Mutational analysis of a minibinder against a response regulatory domain

The starting design is a 63-residue minibinder that lays two helices against a response regulatory domain-containing protein from Pseudomonadota. Its structures, like every gain, loss or lack of change described here, are computed rather than measured.

Target sequence: MMSPKKKILVIDDDEAVFGFLHIKIGYLYELVTTTEPELALDLAVSEAPDLVLCDIDMPGKSGGDLAVEFLECEALRHIPFAYLTSFVSPQEVRDLRGNVGGRRGLAKTTQAPEMIQIIEQLLH

Starting design: SEKDEIRELIPILFDILDETQEEYFSEKRKKSKSPKAKIKIAILKALIAIVVALIFYLKYKLQ

Predicted complex (target, then binder):
């Protein structure tokens, strides 16, 4: 399935995240979303996203658990994987030079222009 | 014009969204939540949904 936009898989147990992401970046990217981390690998295989943004703190299976699962899957390990987090502010992410919990990170409250800049860096 | 007014309003709504998101996630980060905090979280979530819907509507009007 081909799309003119880059496709981003967003994994977050809080569906409010999908609404504000859609208005901030949905005009530039195709967003595939799930509140169920258990479905993430199957969705990634079927949708072939160009980037994964994954919440860290989810019930059952954490973002860290999913990051490992993506790396261990040959079909998926090439896809950039970054955390999307409410634990740090955009300024704190910048202070950490984009590294949150040992991986690339993006604050959920990042304003749209900066969010796009970071996503473009992750997609490059 | 109406479209000019809409173009001026959208940035204001994004500011409101940004402020509401900050408060929403600040409340959600708390480890223990009082009944008042749970109500506040629900109100903030509803407000986020309303502002998102309004931004979508206004962007549609500009097309």
């Amino acid at each position: 399935m081909m799309s003119p936009k880059k496709k981003i898989l967003v994994i977050d147990d809080d569906e409010a995240v999908f609404g504000f992401l859609h208005i901030k970046i949905g005009y530039l990217y195709e967003l595939v979303t799930t509140t169920e981390p258990e479905l993430a690998l199957d969705l990634a295989v079927s949708e072939a996203p160009d980037l994964v943004l994954c919440d860290i703190d989810m019930p059952g299976k954490s973002g860290g658990d999913l990051a490992v699962e993506f790396l261990e899957c040959e079909a998926l390990r090439h896809i950039p994987f970054a955390y999307l987090t409410s634990f740090v502010s955009p300024q704190e992410v910048r202070d950490l030079r984009g590294n949150v919990g040992g991986r690339r990170g993006l604050a959920k409250t990042t304003q749209a222009p900066e969010m796009i800049q970071i996503i473009e860096q992750l997609l490059h | 014009s109406e479209k000019d007014e809409i173009r001026e309003l959208i940035p204001i709504l994004f500011d409101i969204l940004d402020e509401t998101q900050e408060e929403y996630f600040s409340e959600k980060r708390k480890k223990s939540k009082s009944p008042k905090a749970k109500i506040k979280i629900a109100i903030l979530k509803a407000l986020i949904a309303i502002v998102v819907a309004l931004i979508f509507y206004l962007k549609y009007k500009l097309q």

From the binder's first helix, F14, L17, Q21 and F25 cover a largely nonpolar target surface centred on F20 and I23, which V52, I55 and F56 reach from the second helix. Around this patch, binder D18, K28 and K45 form salt bridges with target K24, D14 and E15, respectively. Each design is compared with the parent sequence, meaning the best found up to that point.

The mutation Q21K is predicted to render the binder far less sticky toward the target. The original glutamine rests on target F20 and hydrogen-bonds to K24, whereas the lysine design cannot be placed reliably. A positive charge is probably unwelcome between an aromatic ring and another lysine.

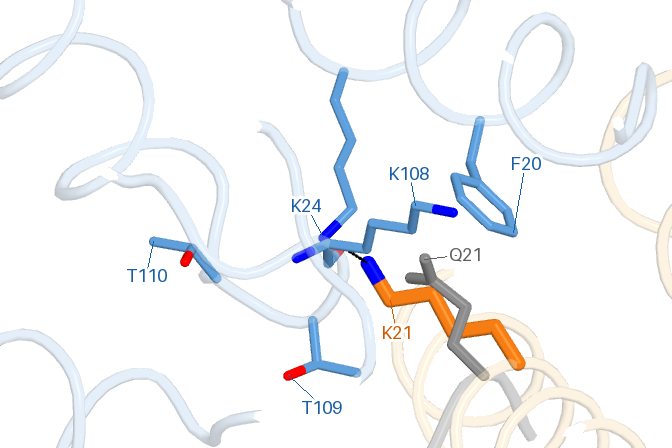
Q21K near target F20, K24 and T109, with the old side chain in gray, the new one in orange and target residues in blue. Throughout, dashed lines are the polar contacts of just the one model drawn; some don't hold up in repeat predictions, and the text doesn't count them.

The design with K45V is a much weaker predicted binder than the parent sequence. Valine gives up the lysine's salt bridge to target E15 and its packing on A16. Binder Y24 and I48 find new nonpolar contacts, but K28 loses its bridge to target D14, suggesting that this acidic edge needs charged partners.

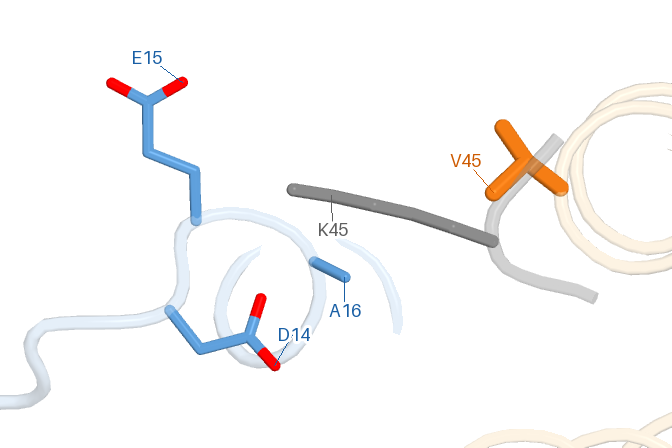
K45V beside target D14, E15 and A16.

Following R29G, the target is expected to be bound less well. Arginine hydrogen-bonds to the backbone of target S86 and lies against F87. Glycine does neither and may also loosen the helix, and binder F25 loses contact with target T109.

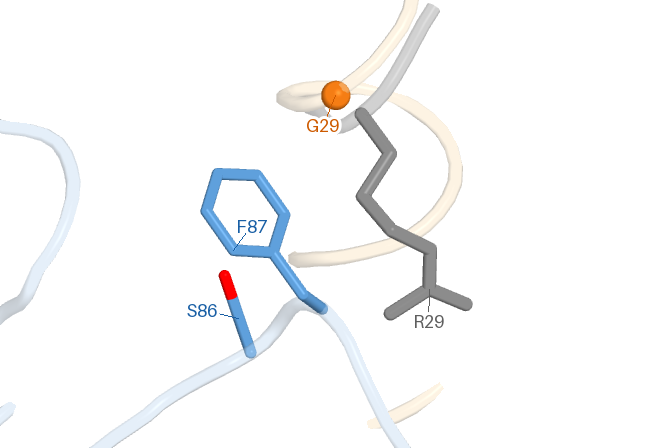
R29G beside target S86 and F87.

Under L17F and F25H together, the modelled interface becomes much weaker. In the parent sequence both residues touch target F20, and F25 also reaches V17, S86, K108 and T109. The mutant has no dependable placement. Crowding at 17 or added polarity at 25 could be responsible.

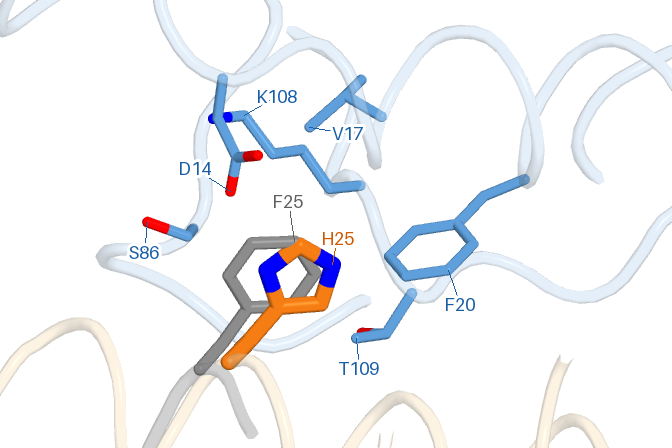
F25H among target V17, F20, S86, K108 and T109.

The Q21M design looks like an improvement in predicted binding. Methionine gives up the hydrogen bond to target K24 but keeps F20 and adds T109, so the site appears to value nonpolar packing over that bond. Binder K31, in the loop, also gains a salt bridge to target D57. This design becomes the parent sequence.

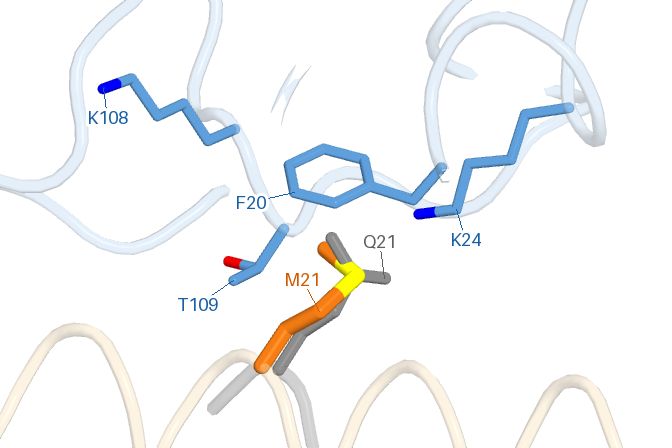
Q21M beside target F20, K24, K108 and T109.

Given D4E, binding is expected to be essentially unaltered. Neither acidic residue makes a lasting contact with the target, and the accompanying loss of packing between binder F25 and target T109 carries no evident cost.

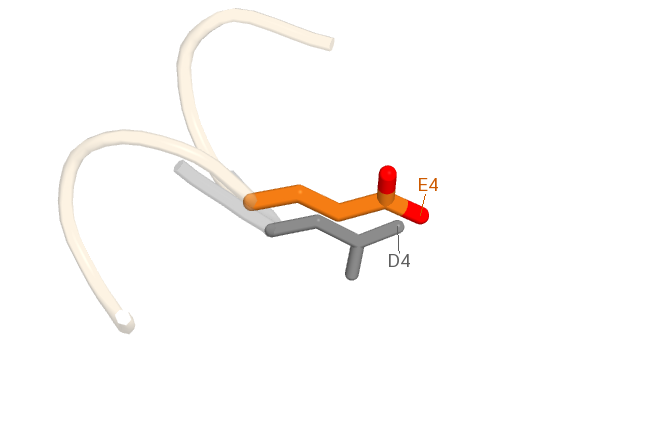
D4E, with no target residue close enough to be drawn.

K31Q leaves the binder about as sticky as before in the prediction. The salt bridge to target D57 dwindles to a glancing contact, which suggests that this loop interaction contributes little. The parent sequence keeps its lysine.

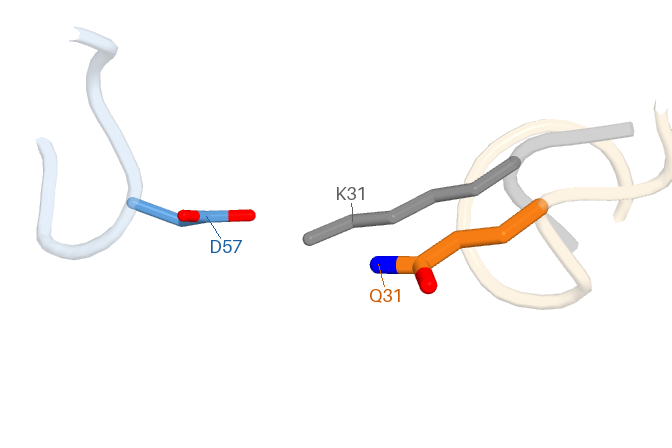
K31Q opposite target D57.

The design combining D18M and K45E is predicted to bind far more weakly. It removes the charged partners of target K24 and E15, and no reliable binding arrangement emerges. Glutamate at 45 would plausibly repel E15, although the two mutations cannot be judged separately here.

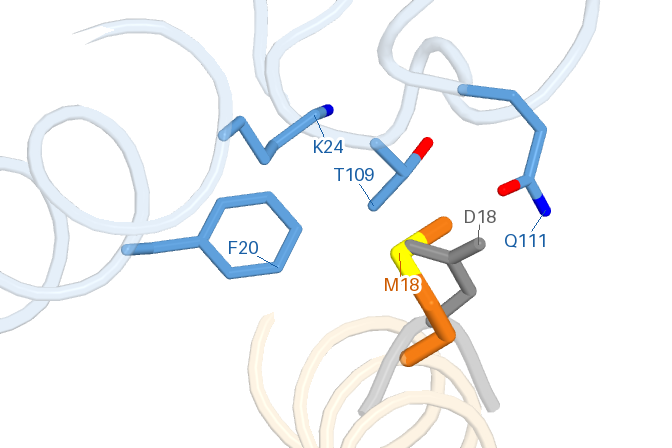
D18M near target F20, K24, T109 and Q111.

After K28Y, the target is expected to be bound much less well. Tyrosine only brushes target D13 in place of the lysine's salt bridge to D14, and binder F25 loses target V17. Binder K45 picks up D14, but apparently cannot stand in for a positive charge at 28.

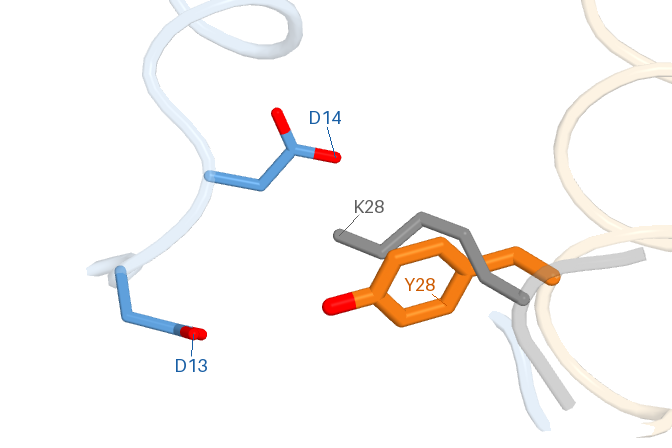
K28Y beside target D13 and D14.

With V52A, the modelled interface becomes weaker. Valine fits against target G19, F20 and I23, while alanine only grazes I23. Because G19 has no side chain, the binder probably has to supply the bulk that fills this space.

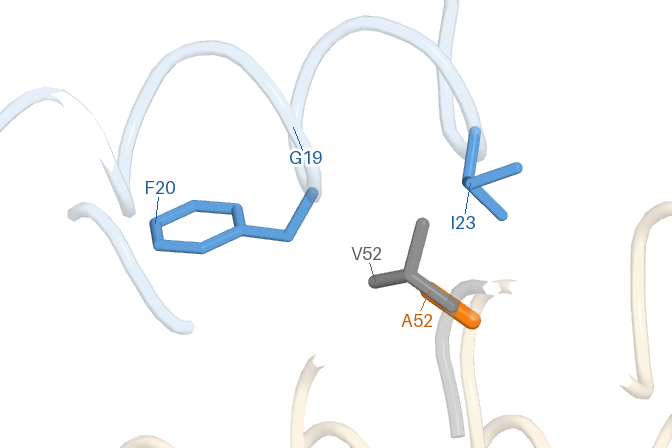
V52A facing target G19, F20 and I23.

The design with F25Y and I48N looks like a step backward in predicted binding. Tyrosine retains target F20, S86 and K108 but not V17 or T109, and asparagine loses the isoleucine's faint contact with F20. Binder K45 also leaves target A16 and gains a bridge to D14. Both mutations add polarity near F20, and either may be at fault.

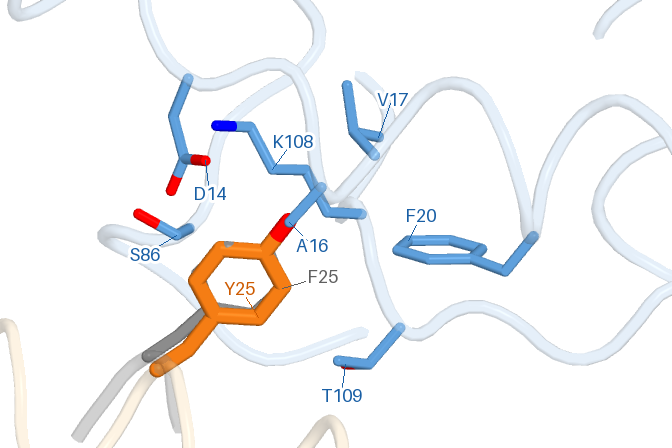
F25Y among target V17, F20, S86, K108 and T109.

Given M21G and K31A, the expected binding is greatly diminished. Glycine keeps little of the methionine's packing on target F20 and T109, and alanine loses D57. Since K31Q gave up that salt bridge harmlessly, the emptied position 21 is the likelier cause, though it is not tested alone.

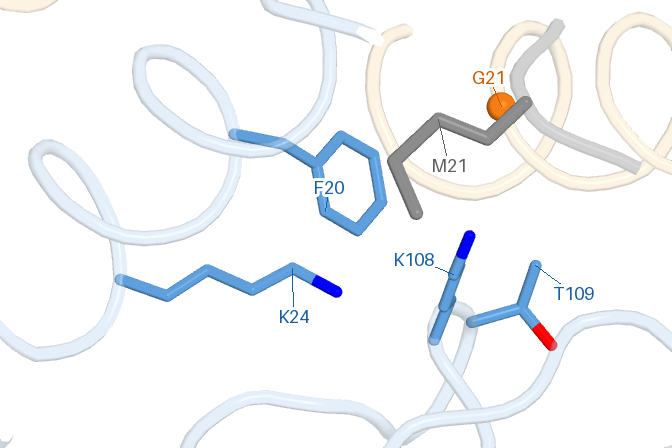
M21G beside target F20, K24 and T109.

L17V and K31R together are predicted to make the binder less sticky. Arginine preserves the salt bridge to target D57, while the shorter valine leaves F20 and scarcely reaches I23. The contacts point toward position 17, without excluding a cost from the arginine.

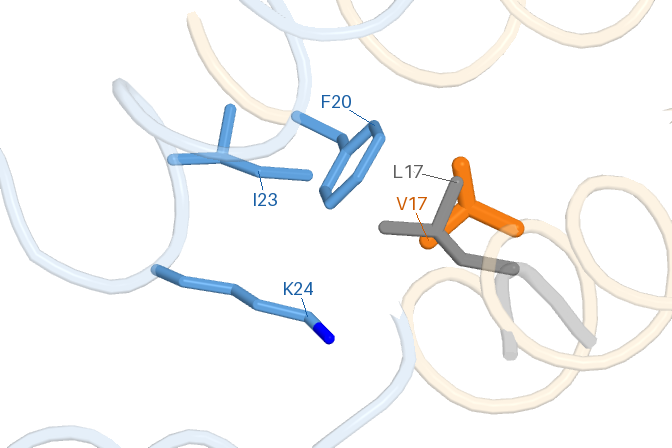
L17V near target F20, I23 and K24.

The design with D15N is comparable to the parent sequence in predicted binding. Aspartate and asparagine both merely skim target Q111, so the charge seems to matter little here, and the mutation is not retained.

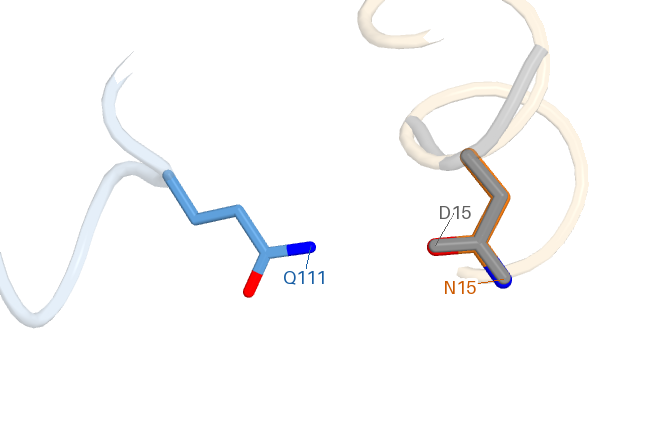
D15N beside target Q111.

Following F14W, the target is expected to be bound less well. In the current parent sequence the phenylalanine rests on target I23, and tryptophan touches both I23 and K24. The contacts do not explain the loss, although the larger ring may fit awkwardly.

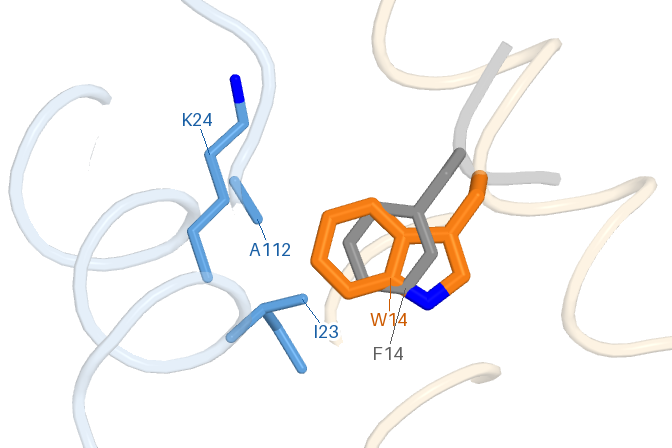
F14W near target I23, K24 and A112.

Under I55L, the modelled interface becomes stronger. Both residues lie against target I23, so no new partner accounts for the gain. Leucine may fit that surface better, and it generally favors a helix more than isoleucine does. I55L joins Q21M in the parent sequence.

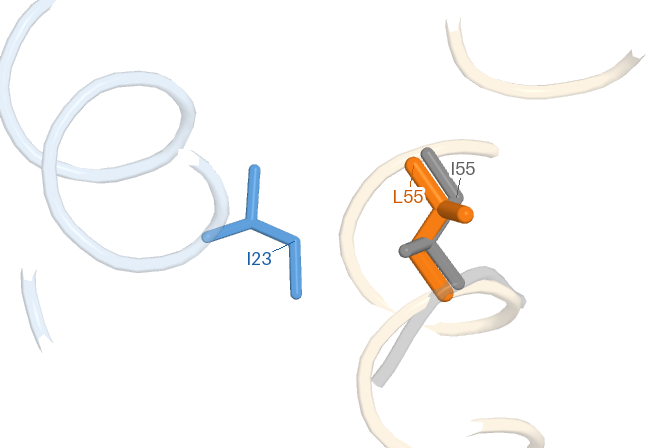
I55L against target I23.

The design with T20I and M21I looks like an improvement in predicted binding. Binder position 20 makes no lasting target contact before or after, and isoleucine at 21 keeps target F20 and T109 while releasing K24. Binder L17 and F25 also lose their packing on target F20 and V17, respectively. The contacts therefore leave the gain unexplained, and neither mutation can take sole credit. Both are carried forward.

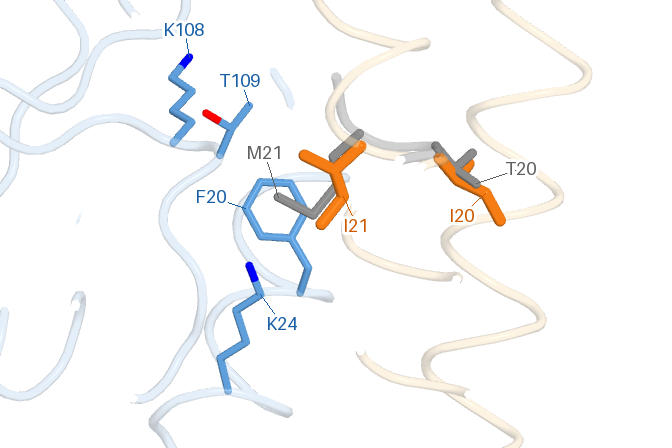
M21I and T20I near target F20, K24, K108 and T109.

The best design overall thus differs from the start by T20I, Q21I and I55L. It is predicted to bind far better than the starting design, and its interface is modelled with confidence.

Final design: SEKDEIRELIPILFDILDEIIEEYFSEKRKKSKSPKAKIKIAILKALIAIVVALLFYLKYKLQ

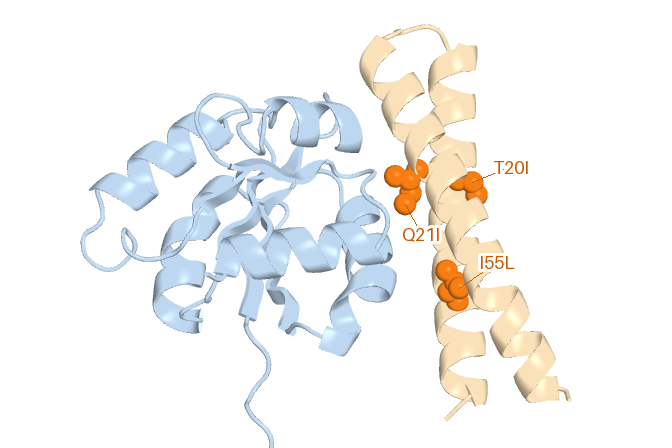
The final complex, with the target in pale blue, the binder in pale orange and side chains that differ from the start as orange spheres.

The predictions favor a binder that covers target F20 and I23 with well-fitted nonpolar side chains. At binder position 21 this means methionine or, alongside I20, isoleucine. Valine is preferred to alanine at 52, leucine to isoleucine at 55, and phenylalanine to tryptophan at 14. L17 and F25 are best retained, although their replacements were tested only alongside other mutations.

Around that core, the predictions favor positive side chains at binder positions 28 and 45, facing target D14 and E15, and arginine at 29 against S86 and F87. D18 opposite target K24 is worth keeping on less direct evidence, while positions 4, 15 and 31 tolerate the single mutations tried. The changes to avoid are a positive charge at 21, the loss of nonpolar bulk over F20 and I23, and the removal of the lysines that meet the target's acidic edge.